Interviewer: The target is a blue (type 1) copper domain-containing protein from Methanomicrobia, possibly a single domain of it: MVAITLTAEGMAFDTKEITVPAGSPVEMTFENRDTGVPHNFALYRDSSAAEKFFAGEVITGPKTVTYTFTAPSGKGRFFFRCDVHPKMMTGAFVTT

The starting nanobody, numbered sequentially along its chain, is: EVQLQESGGGLVQAGGSLRLSCAASGRTSSIDYMGWFRQAPGKEREFVAEIDWDDGSTYYADSVKGRFTISRDNAKNTVYLQMNSLKPEDTAVYYCAALTGYRGITMYWGQGTQVTVSS

Predicted complex (target, then binder):
């Protein structure tokens, strides 16, 4: 189990890159600090969002939730975003 | 400052449809997103749908996906929520919201419009 945190504030994630072992079980503490603003974390193969690995429940800030998912099994560089605000809130999910 | 005025709420039978409207006025050039939230008695306000004011892309809560459609008319500074296949669990006060500004993010809210879905 890999424990990580991710914070949304100011229409931005607090990091642009997350690195975990490929195929690892992940427990993400997701904190939305934007009062009244809906955010989530969602993980895709690439920026087209055609292949979804995980999409977290949308929460309206201020609120913290735990997301649980399995990282992609192959080594690589994957795409994460807020599904509600996909242009502004993106990053890379790297598996090793 | 942005002011929001909702309309279109009312009483409808399950399976029916309603269309909500929300007109924005004031400093509308700063609007980045508009959306809808709802609050049922004794529950927290929950997200329903949002539309990007620039490119029109949309996002929906799972509970309404496939039944509700958000749309916009930028010329009228108005957002709409078409609600089809309504269920008693959709009963709530529906609030229009506008998200403004890059820095110092501000969410403006309307006063709400009641939607009641009878079984």
């Amino acid at each position: 189990m890999v424990a990580i945190t991710l914070t949304a504030e100011g229409m931005a994630f607090d990091t642009k890159e997350i690195t975990v072992p490929a195929g690892s079980p992940v427990e993400m503490t997701f904190e939305n600090r934007d009062t009244g603003v809906p955010h989530n974390f969602a993980l895709y193969r690439d920026s087209s969002a055609a292949e979804k690995f995980f999409a977290g429940e949308v929460i309206t800030g201020p609120k913290t939730v735990t997301y649980t998912f399995t990282a992609p099994s192959g080594k690589g560089r994957f795409f994460f975003r807020c599904d509600v605000h996909p242009k502004m809130m993106t990053g890379a999910f790297v598996t090793t | 400052e942005v002011q929001l005025q909702e309309s279109g709420g009312g009483l409808v039978q399950a399976g029916g449809s309603l269309r909500l409207s929300c007109a924005a006025s004031g400093r509308t050039s700063s609007i980045d997103y508009m959306g809808w939230f709802r609050q049922a008695p004794g529950k927290e306000r929950e997200f329903v749908a949002e539309i990007d004011w620039d490119d029109g892309s949309t996002y929906y809560a799972d509970s309404v996906k496939g039944r509700f459609t958000i749309s916009r008319d930028n010329a009228k500074n108005t957002v709409y929520l078409q609600m089809n296949s309504l269920k008693p669990e959709d009963t709530a006060v529906y609030y229009c919201a506008a998200l403004t500004g890059y820095r110092g993010i501000t969410m403006y809210w309307g006063q709400g419009t009641q939607v009641t879905v009878s079984s």

Designer: All structures and outcomes here are predictions from a model, untested by experiment.

Interviewer: The first design makes the substitution E50->K in the nanobody's CDR2. What happens?

Designer: Predicted affinity falls sharply. In the parent, meaning the best design so far, E50 lies against the target's V84 and H85 and hydrogen-bonds to H85. The variant has no reliable modelled pose. Lysine reverses the charge and cannot accept a hydrogen bond, so it probably makes a poor partner for that histidine.

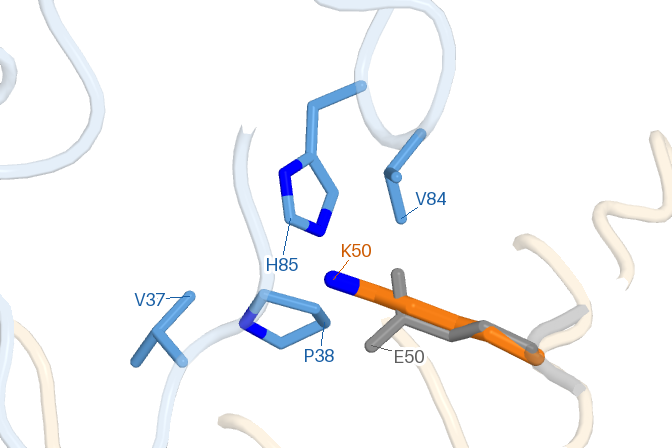
E50->K overlaid on the parent's pose near target V84 and H85, with the old side chain gray, the new one orange and target residues blue. These views use one predicted model apiece and draw its polar contacts as dashes; the text follows the consensus of the predictions, so the two can differ.

Interviewer: What about L99->D, in CDR3?

Designer: It underperforms badly in silico. The binder's L99 rests against the target's M11 and V37, and with aspartate the model cannot place the nanobody with confidence. Burying a charge against nonpolar side chains means shedding water with little in return, a likely reason for the loss.

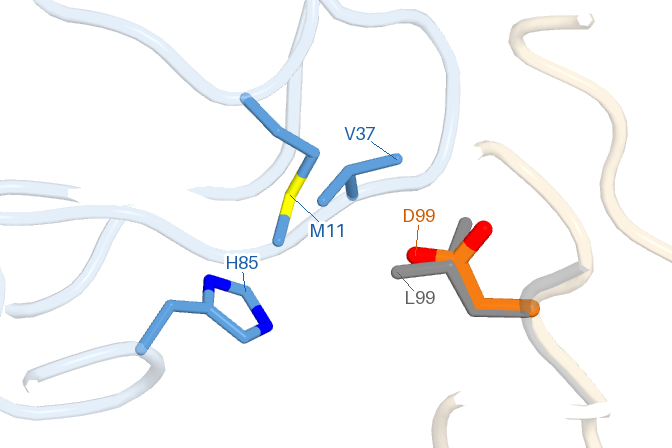
L99->D overlaid on the parent's pose, with target M11, V37 and H85.

Interviewer: Suppose Y33->K in CDR1, W53->V in CDR2 and I105->Y in CDR3 come together.

Designer: That design is expected to be a much weaker binder. In the parent, Y33 touches the target's M11, H85 and M88, I105 meets target G10 and M11, and W53 makes no consistent contact. No convincing arrangement emerges for the variant. A charge beside the methionines is suspect, but this design cannot separate the substitutions.

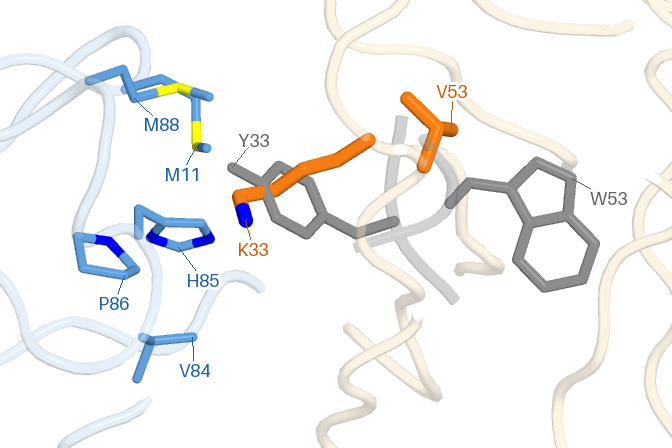
Y33->K and W53->V, with target M11, V84, H85 and M88.

Interviewer: How does Y59->F in CDR2 fare alongside I105->L?

Designer: The pair is predicted to bind more tightly, and this design becomes the parent. F59 keeps the tyrosine's contacts with target V58, D83 and V84. L105 still touches target G10 and M11 but also reaches D34, while the binder's M107 picks up target G36. Leucine branches farther from the backbone than isoleucine and may fit these loops better, though neither substitution can take the credit alone.

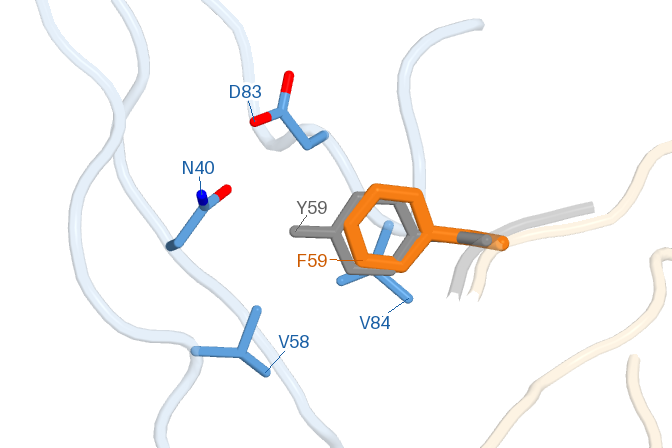
Y59->F, with target V58, D83 and V84.

Interviewer: And Y33->A on that parent?

Designer: It is predicted to destabilize the complex severely. Alanine removes the ring that lies against the target's M11 and H85, and the binding mode becomes uncertain. Since nothing else changes, the tyrosine side chain itself appears important, perhaps because it fills the space between those residues.

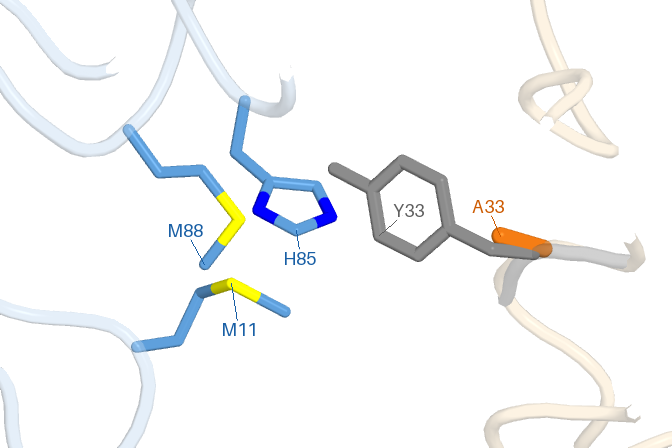
Y33->A overlaid on the parent's pose, with target M11, H85 and M88.

Interviewer: What does G101->F do in CDR3?

Designer: Predicted affinity rises, so F101 is carried forward. The glycine has no lasting contact with the target, whereas phenylalanine reaches the target's M11 and M88. Methionine's flexible, sulfur-containing side chain fits well against aromatic rings, and covering this nonpolar surface plausibly explains the gain.

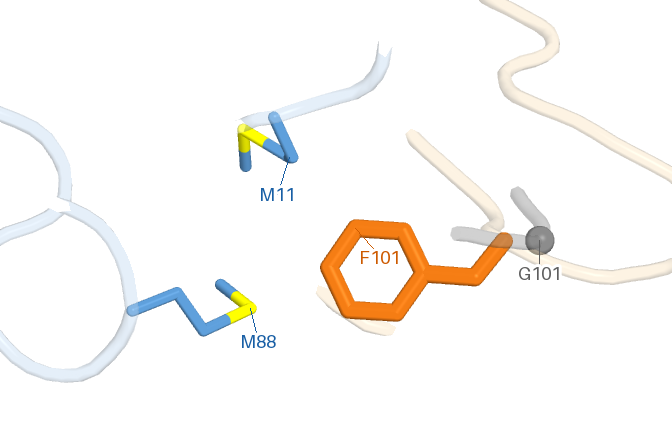
G101->F, with target M11 and M88.

Interviewer: Nearby in the same loop, what comes of L99->F?

Designer: This design underperforms the parent in silico. Leucine touches target M11 and V37, while phenylalanine keeps V37 but trades M11 for P38. Together with the aspartate result, that suggests the position needs the right shape as well as nonpolar character. L99 stays.

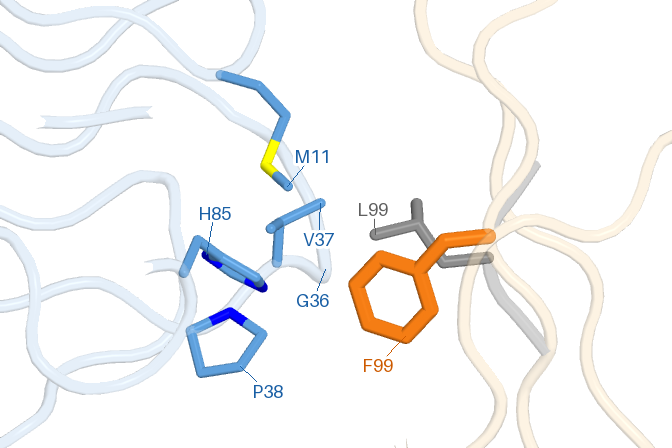
L99->F, with target M11, V37 and P38.

Interviewer: Next, Y33->E is paired with F59->Y.

Designer: The model predicts far weaker binding and settles on no dependable pose. Glutamate puts a negative charge where the parent's ring meets target M11, H85 and M88. Tyrosine at 59 already sits against target V58, D83 and V84 in the starting design, so I suspect the glutamate more, although it isn't isolated.

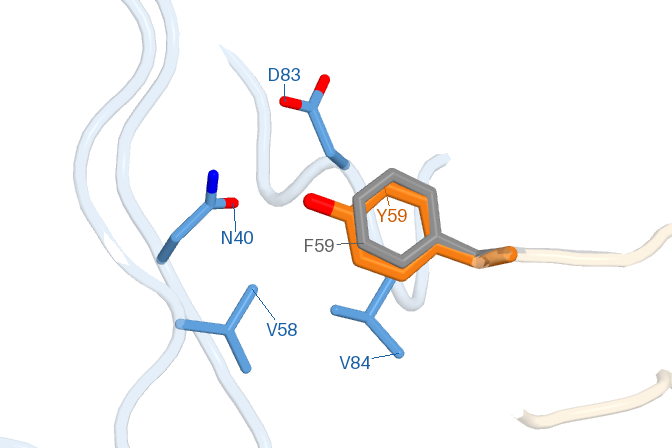
F59->Y overlaid on the parent's pose, with target V58, D83 and V84.

Interviewer: What if CDR2 takes both D55->N and F59->Q?

Designer: Predicted affinity drops steeply. The parent's D55 forms a salt bridge with target K87, and F59 covers target V58, D83 and V84. Asparagine removes the charge, and glutamine replaces a flat ring with a flexible polar chain. Either could matter, and the variant's placement is too uncertain to show which contacts survive.

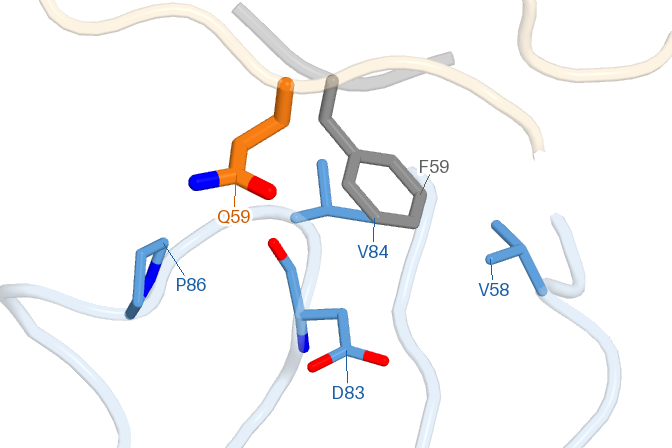
F59->Q, with target V58, D83 and V84.

Interviewer: How does Y33->K behave by itself?

Designer: It is expected to be a far weaker binder. The parent's tyrosine contacts target M11, H85 and M88, but lysine yields no trustworthy complex. Its slender, charged chain seems a poor replacement for a broad ring. This substitution could therefore have been enough to account for the earlier triple design's result.

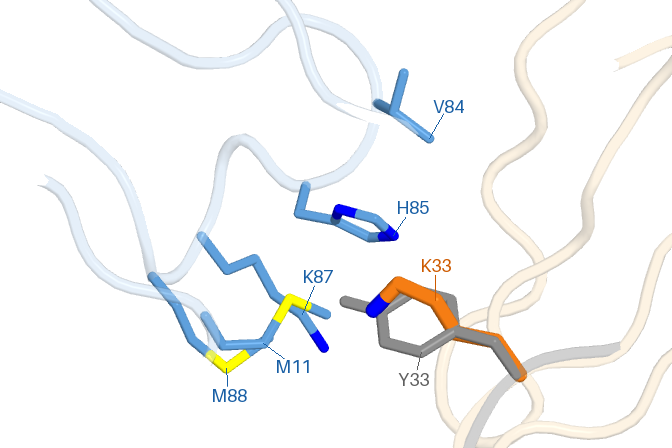
Y33->K overlaid on the parent's pose, with target M11, H85, K87 and M88.

Interviewer: Consider Y33->F with D52->N in CDR2 and L105->K.

Designer: Together they are predicted to destabilize the complex greatly, leaving its geometry unresolved. Position 33 keeps a ring but loses its hydroxyl. Position 52 loses the charge behind its salt bridge to target K87. Lysine adds a charge where L105 touches target G10, M11, D34 and V37. With so much changing, we cannot tell whether phenylalanine alone would serve at 33.

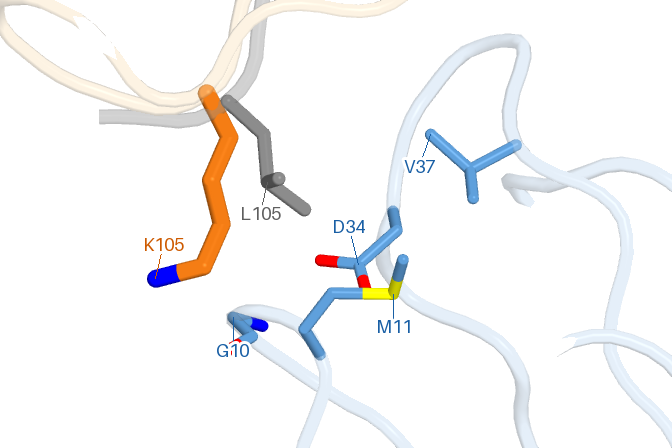
L105->K overlaid on the parent's pose, with target G10, M11, D34 and V37.

Interviewer: And the combination of Y33->M and L105->Q?

Designer: In silico, it underperforms by a wide margin, with no credible docked arrangement. Methionine is nonpolar but lacks the flat face that Y33 presents to target M11, H85 and M88. Glutamine brings a polar amide to the leucine's place beside target M11 and V37. Both changes could loosen the fit around M11.

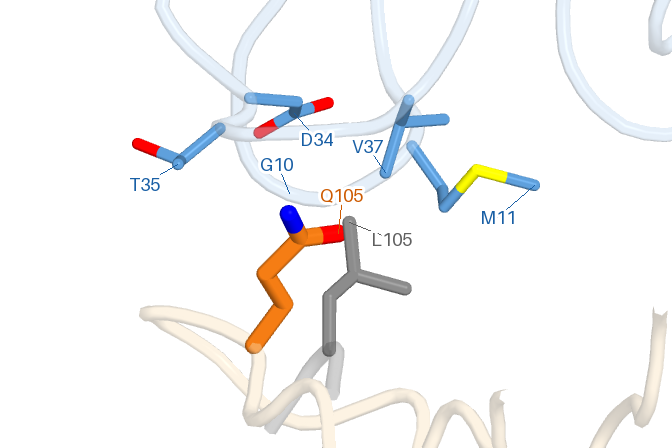
L105->Q, with target G10, M11, D34 and V37.

Interviewer: Where do F59->Y, F101->L and L105->Y lead?

Designer: To much weaker predicted binding, even though all three positions keep their partners. Y59 touches target V58, D83 and V84, and L101 touches M11 and M88. Y105 retains target G10, M11, D34 and V37 and even adds a hydrogen bond to D34. The binder's L99 does lose target V37, but these contacts don't readily explain so large a drop. An extra hydrogen bond is no guarantee of a better design.

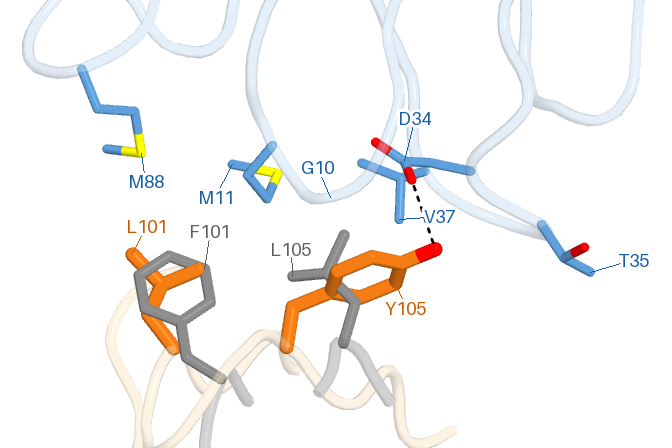
L105->Y and F101->L, with target G10, M11, D34, V37 and M88.

Interviewer: What is the prediction for D52->V, F59->Y and F101->W?

Designer: Predicted affinity falls a long way, and the model finds no firm pose. Valine cannot reproduce D52's salt bridge with target K87. Tryptophan is bulkier than the phenylalanine resting on target M11 and M88 and might crowd them, while position 59 merely regains its hydroxyl. The individual contributions remain unknown.

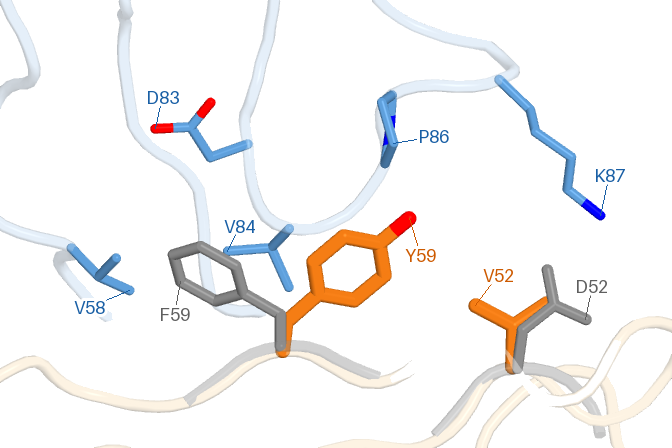
F59->Y and D52->V overlaid on the parent's pose, with target V58, D83, V84 and K87.

Interviewer: Then there is D32->N in CDR1, with F59->Y and M107->K in CDR3.

Designer: This design outperforms the parent in silico and replaces it. The binder's M107 touches target V37, whereas K107 lies against G36 and hydrogen-bonds to its backbone, as a lysine amine can with a carbonyl oxygen. Neither residue at 32 contacts the target consistently. Y59 keeps the same partners as F59, and the binder's framework residue F47 loses target V58. The lysine is an appealing explanation, but the gain belongs to the set. Evidently tyrosine at 59 is compatible with a good prediction.

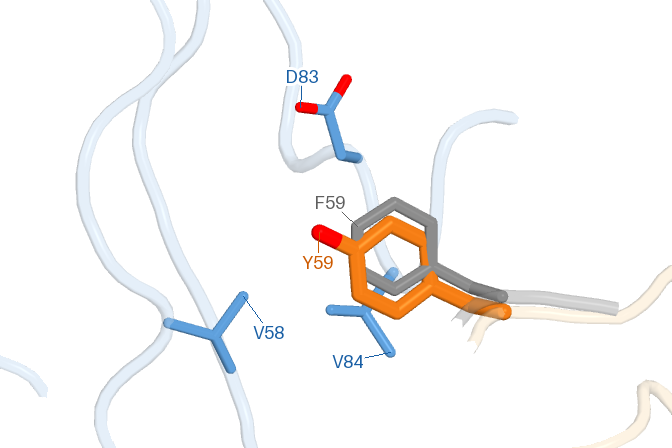
F59->Y, with target V58, D83 and V84.

Interviewer: What about Y33->W, F101->M and L105->I on this parent?

Designer: The variant is predicted to bind much more weakly and cannot be positioned reliably. Tryptophan enlarges the ring beside target M11 and H85, methionine removes the ring against target M11 and M88, and isoleucine shifts the branching beside target G10, M11 and D34. All three remain hydrophobic and all border M11, so shape may matter here, though no single substitution can be blamed.

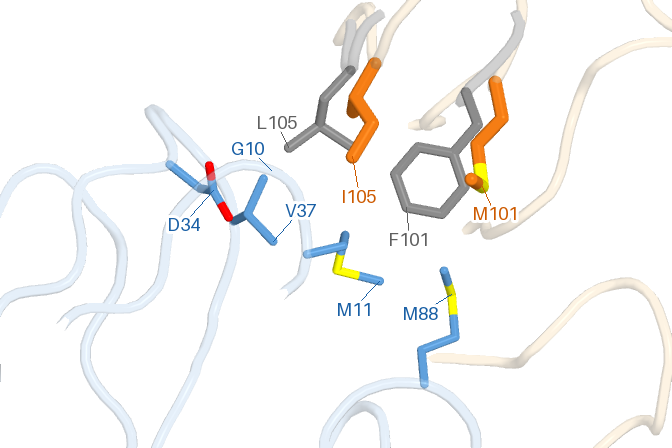
L105->I and F101->M overlaid on the parent's pose, with target G10, M11, D34, V37 and M88.

Interviewer: Which design comes out best overall?

Designer: The one carrying D32->N, G101->F, I105->L and M107->K, with position 59 back at its original tyrosine. It is expected to be a much stronger binder than the starting nanobody, and its interface is modelled with confidence.

Its sequence is: EVQLQESGGGLVQAGGSLRLSCAASGRTSSINYMGWFRQAPGKEREFVAEIDWDDGSTYYADSVKGRFTISRDNAKNTVYLQMNSLKPEDTAVYYCAALTFYRGLTKYWGQGTQVTVSS

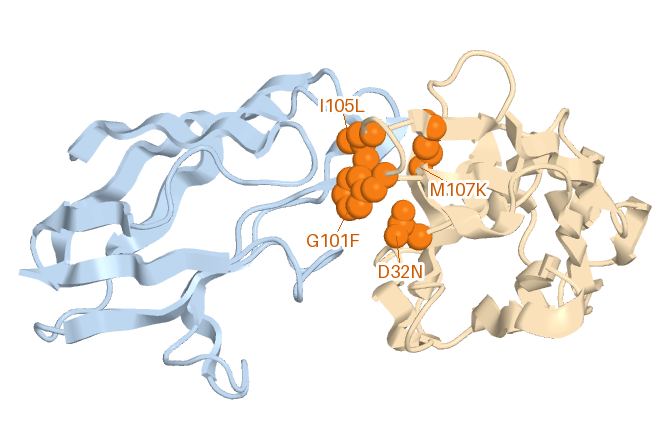
The whole final complex, with the target pale blue, the binder pale orange and side chains that differ from the start as orange spheres.

Interviewer: So what does this target want from a binder?

Designer: The predictions favor a close, largely nonpolar fit around the target's M11. On the binder, that means tyrosine at 33, also touching target H85; leucine at 99, reaching V37; phenylalanine at 101, reaching M88; and leucine at 105, beside G10 and D34. They also favor an aromatic ring at binder position 59, either tyrosine or phenylalanine, over target V58, D83 and V84. The binder's framework residues F37 and F47 lie against target P38, though neither is varied.

Among polar contacts, the favored design has E50 hydrogen-bonding to target H85, D52 and D55 pairing with target K87, and K107 reaching the backbone of target G36. The evidence for those aspartates and that lysine comes only from combined substitutions.

The predictions argue against reversing the charge at binder position 50, putting aspartate or phenylalanine at 99, and replacing Y33. Every design that changes that tyrosine fares far worse, and alanine or lysine is enough on its own.